Engineer: The target is the copper resistance protein NlpE from Fibrobacter: MKYAYALTAMLCGFFVGCSEQKSEPLPDLPPVEIPADVYGFYSGQMPCDYCDRRIVDMDLLSDGTVLAVQTTVKGTAQVDTLRGTFVYADSIVKMDLSDKTVHWDFKRDKVGNLAYMKQGDVFRDADGMKAVMVRFYKKIKK

The starting design is a 74-residue minibinder: LWEEFQRRLREYIEEYKRLLEEGAPEEAKEEVRERFYEVAREFKREFRRDPLSIREADYRAFLNLLAEMAELSQ

Where do they meet?

Analyst: The binder's second and third helices and their connecting loop lie across target strands bearing S43, Q45, R53, D57 and V134, and target loops bearing V111, F136, Y137 and K139. The structures and binding outcomes here are all predictions, with no measurements behind them.

Engineer: The binder's E56, in helix 3, rests against target R53. I need something at least as good as the start. Does E56A clear that bar?

Analyst: No, it is predicted to fall short. Alanine still touches R53, but probably misses the benefit of a negative charge near that arginine. The start remains the running best.

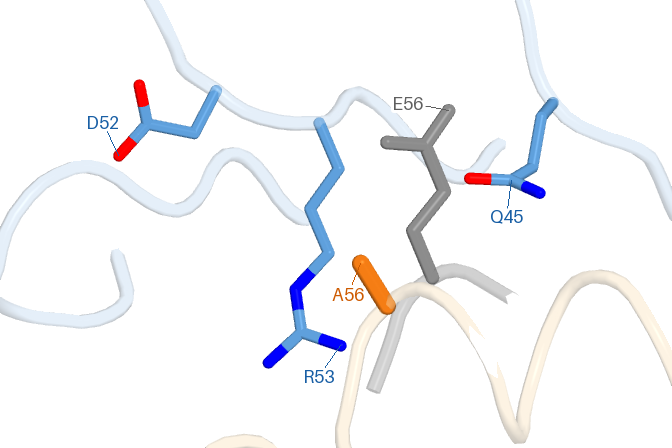
E56A near target Q45, D52 and R53, with the old side chain gray, the new one orange and target residues blue. Only one of the repeated predictions is pictured each time, with dashes for its possible hydrogen bonds; the text follows the consensus of the predictions, so the two can differ.

Engineer: In helix 2, R33 touches target Y137, while R41 touches target F136 and hydrogen-bonds to the Y137 backbone. Following R33H and R41M, how does binding compare?

Analyst: It is predicted to be far worse, with no reliable placement of the binder. Methionine's side chain cannot donate that hydrogen bond, though either swap could be responsible.

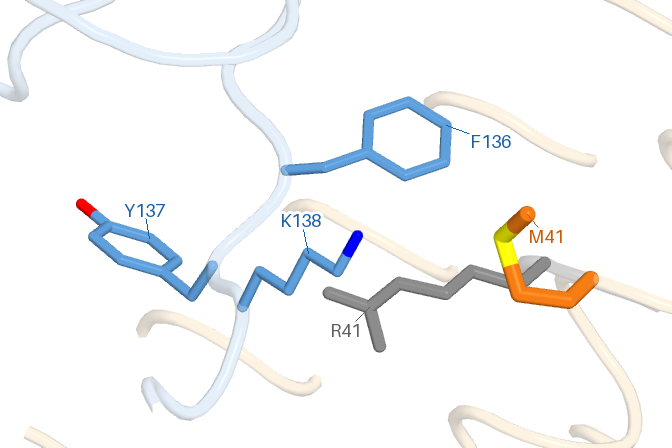
R41M beside target F136, Y137 and K138.

Engineer: Y37 in helix 2 lies against target F136 and Y137. Is the binder worse after Y37E?

Analyst: Yes, far worse in the prediction. Glutamate hydrogen-bonds to the target backbone at Y137 and K138, but binder E30 and R41 lose their hydrogen bonds to Y137. This aromatic patch seems to prefer a ring.

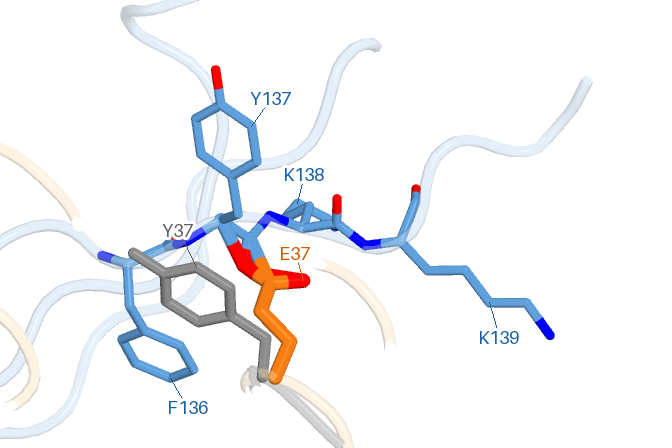
Y37E by target F136, Y137 and K138, with the old binder laid onto the new pose.

Engineer: Say what E56R, reversing the charge beside target R53, does to the interaction.

Analyst: It greatly loosens the modelled interaction. The arginine hydrogen-bonds to the backbone of target D52 but sits close to R53, and repulsion likely outweighs the new bond.

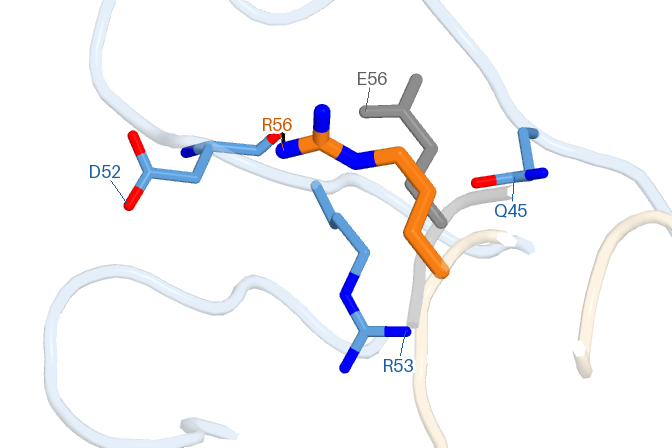
E56R with target Q45, D52 and R53.

Engineer: L63 in helix 3 covers target G44 and Q45. Does L63H, together with E56Y beside target R53, enhance affinity?

Analyst: No, predicted affinity is sharply diminished. No dependable binding arrangement emerges, so contacts cannot explain the loss or separate the swaps.

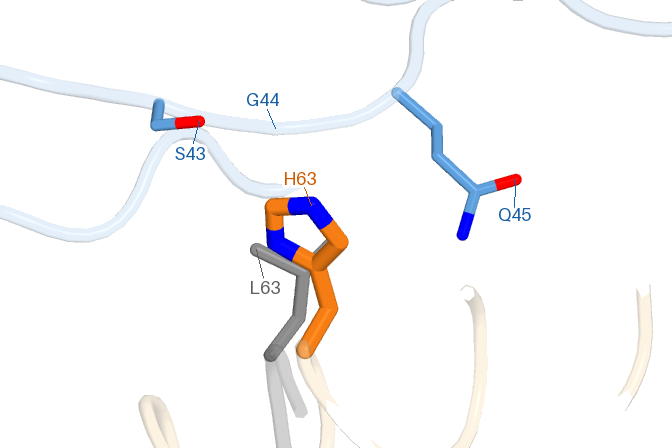
L63H near target S43, G44 and Q45.

Engineer: P51, in the connecting loop, sits against target T71 and A77, and E71 in helix 3 grazes target V111. Would P51E with E71Y bind weaker or stronger?

Analyst: Much weaker is the expectation, and the binder's position becomes uncertain. Proline may hold the loop in shape, but this pair does not isolate its role.

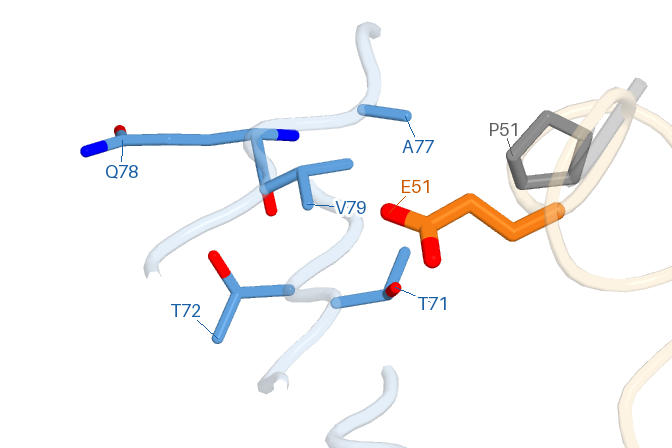
P51E near target T71 and A77, with the variant laid onto the earlier pose.

Engineer: K44 in helix 2 hydrogen-bonds to target S43, forms a salt bridge with target D57 and touches target F136. Does K44S at least match the running best?

Analyst: No, it is predicted to fall far short, without a trustworthy pose. Serine is uncharged and presumably too short to span those partners.

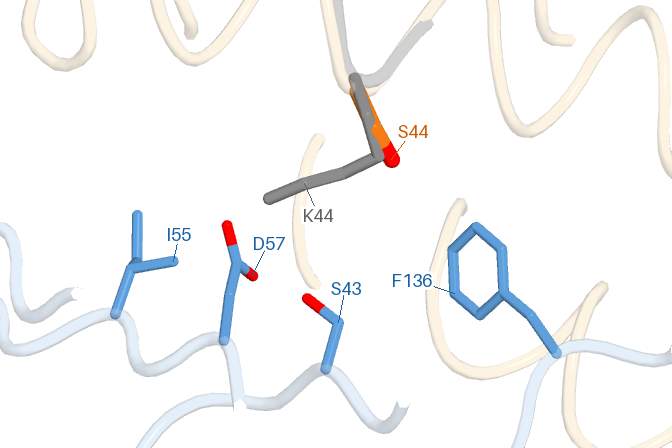
K44S among target S43, D57 and F136, with the variant laid onto the earlier pose.

Engineer: In helix 3, E56 meets target R53 and R60 only brushes target Q45. How does binding compare following E56W and R60Q?

Analyst: It is computed to be worse. Tryptophan contacts both Q45 and R53, and Q60 stays marginal, while binder E34 loses its salt bridge to target K139. The result fits a preference for glutamate at 56, though R60Q may contribute.

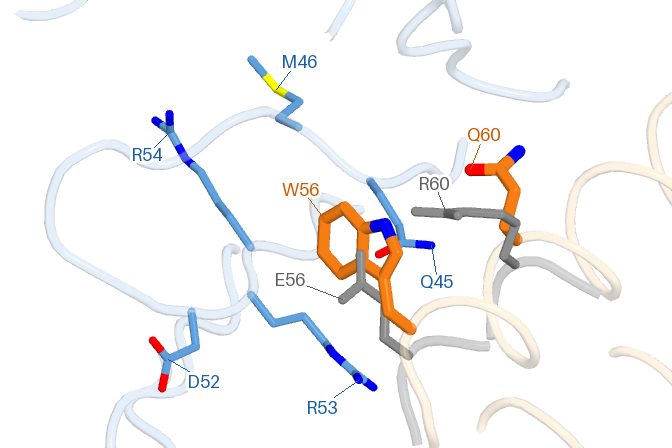
E56W and R60Q near target Q45, D52 and R53.

Engineer: Y59 in helix 3 hydrogen-bonds to target S43 and lies on target Q45 and I55. Is the binder worse after Y59K?

Analyst: Yes, predicted binding is much worse, and no clear pose emerges. A flexible, charged lysine probably cannot replace the ring's broad packing surface.

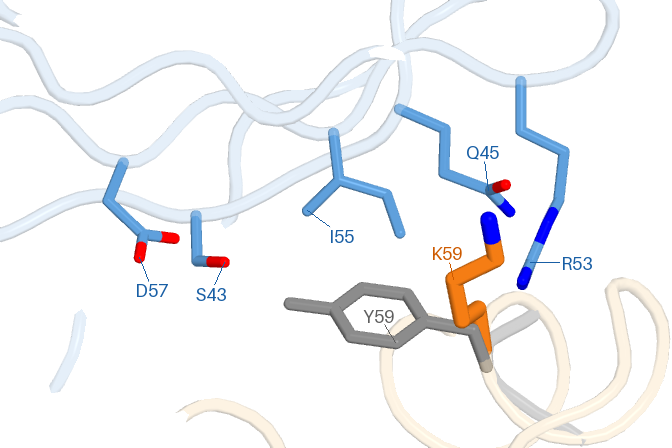
Y59K near target S43, Q45 and I55, with the variant laid onto the earlier pose.

Engineer: A67 in helix 3 hardly reaches target V134. What does A67I do to the interaction?

Analyst: It tightens the predicted interaction considerably. Isoleucine settles against V134, plausibly filling a hydrophobic gap that alanine leaves open. This variant becomes the running best.

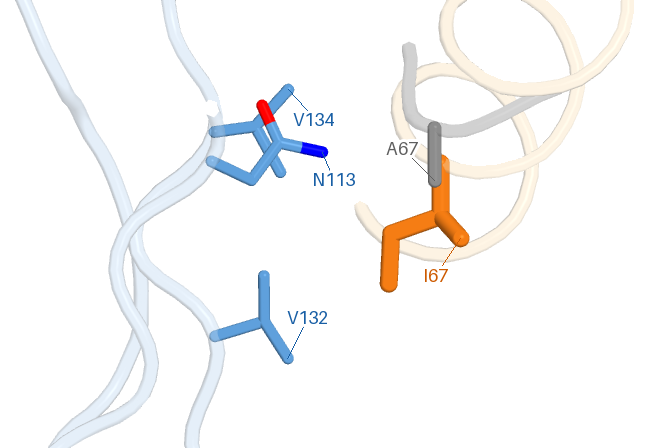
A67I beside target N113, V132 and V134.

Engineer: In that design, E34 in helix 2 touches target Y137 and forms a salt bridge with target K139. Does E34R enhance affinity?

Analyst: No, computed affinity is diminished. Arginine keeps the Y137 contact but loses K139, likely because both side chains are now positive.

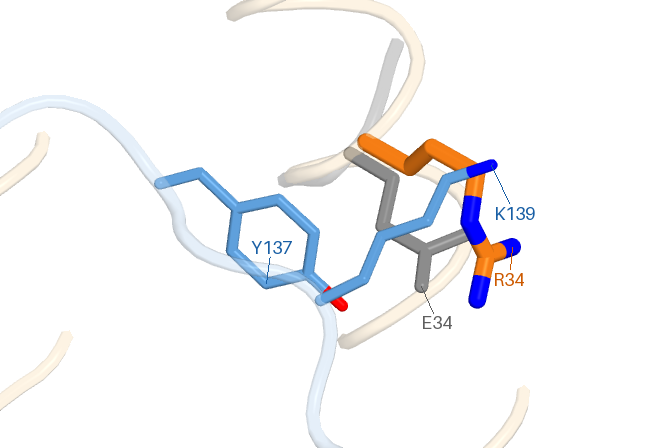
E34R with target Y137 and K139.

Engineer: A40 in helix 2 sits against target F136, and L63 against target G44 and Q45. Would A40S with L63T bind weaker or stronger?

Analyst: Weaker, by prediction. Serine still meets F136, while threonine only skims Q45. Lost packing at 63 or added polarity at 40 could each explain it.

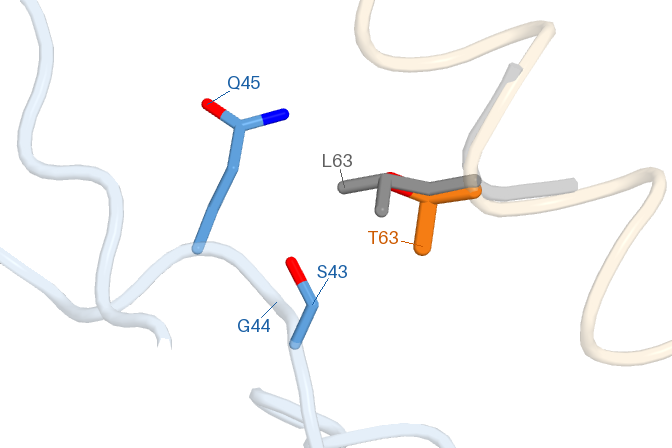
L63T near target S43, G44 and Q45.

Engineer: R33 leans on target Y137, and A70 in helix 3 lightly touches target V111 and N113. Is R33I with A70W at least as good as the running best?

Analyst: No, it is expected to fall short. Isoleucine keeps Y137, and tryptophan contacts target V111 and R135 and hydrogen-bonds to the V111 backbone. But binder E30 and R41 lose their hydrogen bonds to Y137, which may outweigh those gains.

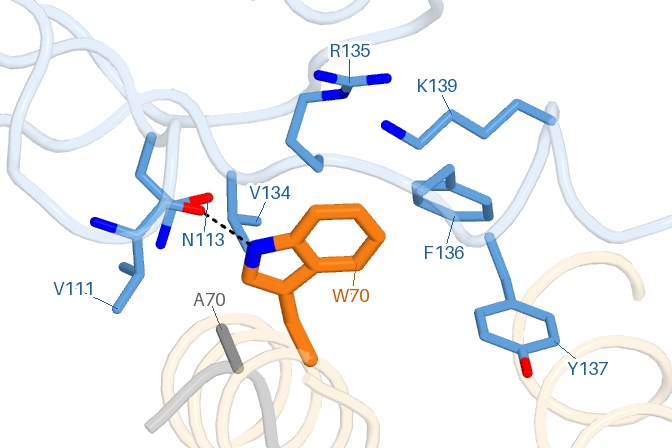
A70W among target V111, N113 and R135.

Engineer: R41 touches target F136 and bonds to the backbone of target Y137. Following R41I alone, how does the binder compare?

Analyst: It is predicted to bind worse. Isoleucine preserves the F136 contact but loses the hydrogen bond, suggesting that arginine's polar tip matters.

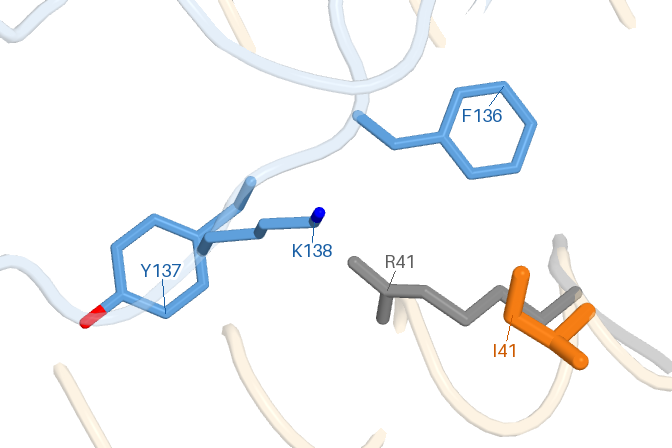
R41I beside target F136, Y137 and K138.

Engineer: Back at L63, over target G44 and Q45, is the binder worse after L63D?

Analyst: No, it is predicted to bind better. Aspartate trades leucine's packing for a hydrogen bond to Q45, which seems to suit this polar spot, even though binder E30 loses its bond to target Y137. L63D joins A67I in the running best.

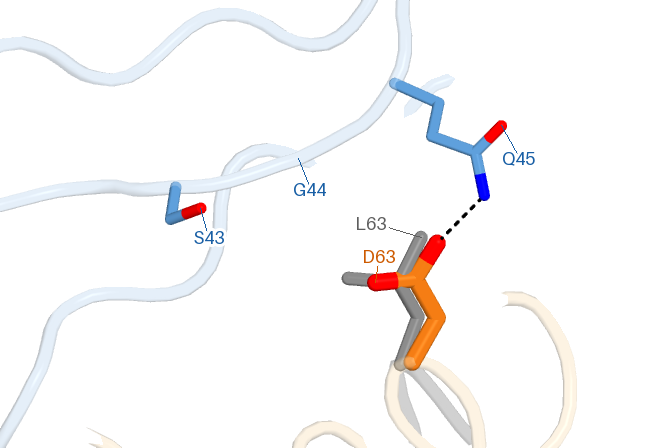
L63D near target S43, G44 and Q45.

Engineer: A40 lies against target F136. Say what A40L does to the interaction.

Analyst: It loosens the modelled interaction severely. Leucine contacts target F41 instead, binder Y37 loses target Y137, and binder R41 loses both F136 and Y137. The extra bulk probably keeps helix 2 from seating closely.

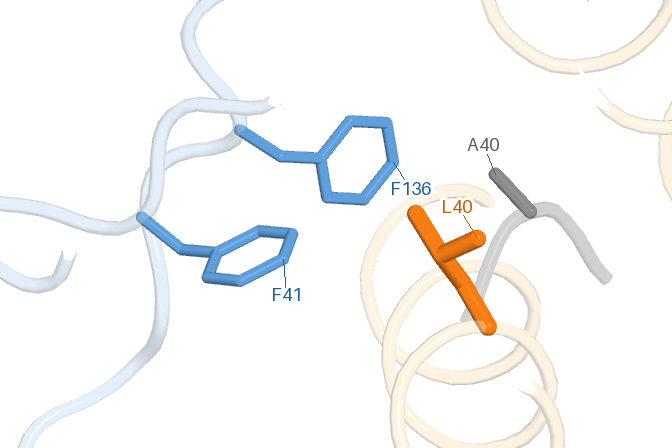
A40L with target F41 and F136.

Engineer: Y37 touches target F136 and Y137, and Q74, at the binder's tail, touches target V111. Does Y37W with Q74A enhance affinity?

Analyst: Yes, predicted affinity is enhanced. Tryptophan keeps both aromatic partners and adds target V134, alanine retains V111, and binder E30 regains its bond to Y137. The larger ring may help, but neither swap is tested alone. Both enter the running best.

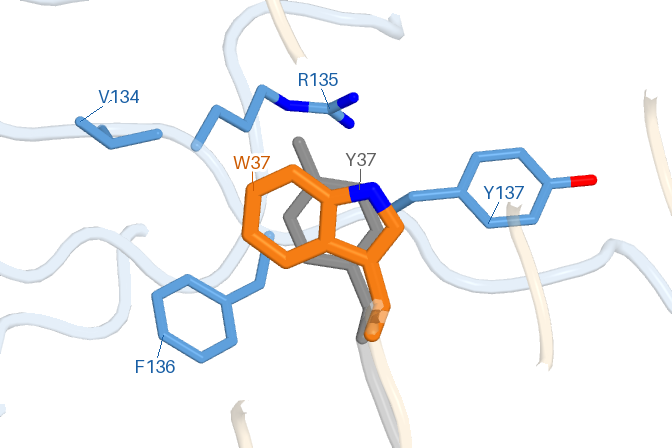
Y37W against target V134, F136 and Y137.

Engineer: R60 makes only glancing contact with target Q45. Would R60K bind weaker or stronger?

Analyst: Probably neither, as the predictions are roughly equal. Lysine keeps the charge and is just as peripheral, which may explain it. The running best keeps R60.

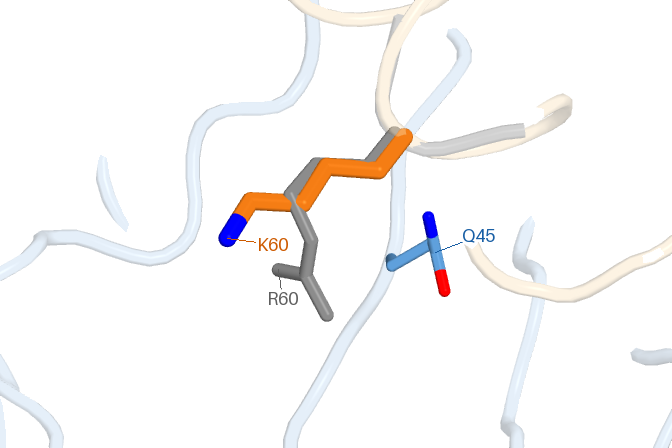
R60K near target Q45.

Engineer: D63 hydrogen-bonds to target Q45, and A74 touches target V111. Does D63S with A74L clear the bar set by the running best?

Analyst: No, its predicted binding falls short. Leucine still meets V111, but serine has no lasting target contact. Losing the Q45 bond is a plausible cause, though A74L may share the responsibility.

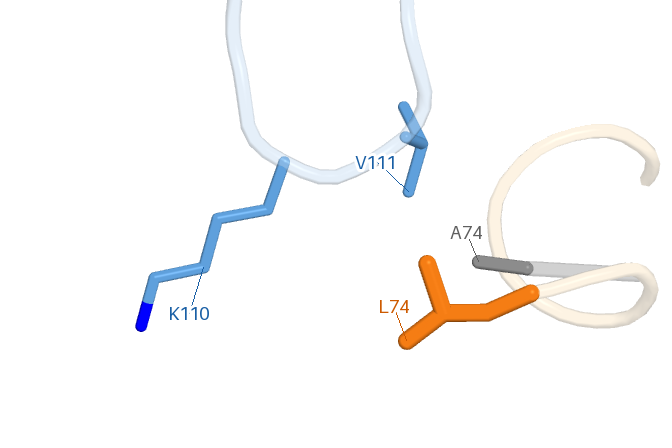
A74L beside target K110 and V111.

Engineer: Which design is best overall?

Analyst: The one carrying Y37W, L63D, A67I and Q74A, which has a confidently modelled interface and is predicted to bind far better than the start: LWEEFQRRLREYIEEYKRLLEEGAPEEAKEEVRERFWEVAREFKREFRRDPLSIREADYRAFDNLLIEMAELSA

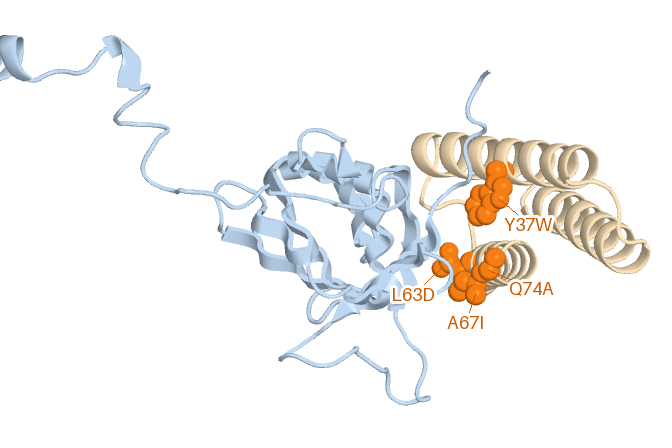
The final complex, with the target pale blue, the binder pale orange and the side chains changed from the start as orange spheres.

Engineer: What does this target want from a binder?

Analyst: The predictions favor hydrophobic cover over target V134, F136 and Y137. On the binder, that means isoleucine at 67, the largest single gain, an aromatic ring at 37, and a small alanine at 40 where helix 2 comes close.

Around that patch they favor matched polar partners: K44 for target S43 and D57, R41 for the backbone of target Y137, E34 for target K139, D63 for target Q45, and E56 near target R53. Tyrosine at 59 appears to supply important packing on target Q45 and I55. Binder F47, P51 and L52 also sit in the interface, though none is varied alone, while position 60 accepts either arginine or lysine.

They disfavor bulk at 40, positive charge at 34 or 56, shortening K44 to serine, and charged replacements for the rings at 37 and 59. They also caution against chasing new contacts at the expense of R41's hydrogen bond to the target backbone, since every variant modelled without it is predicted to bind worse.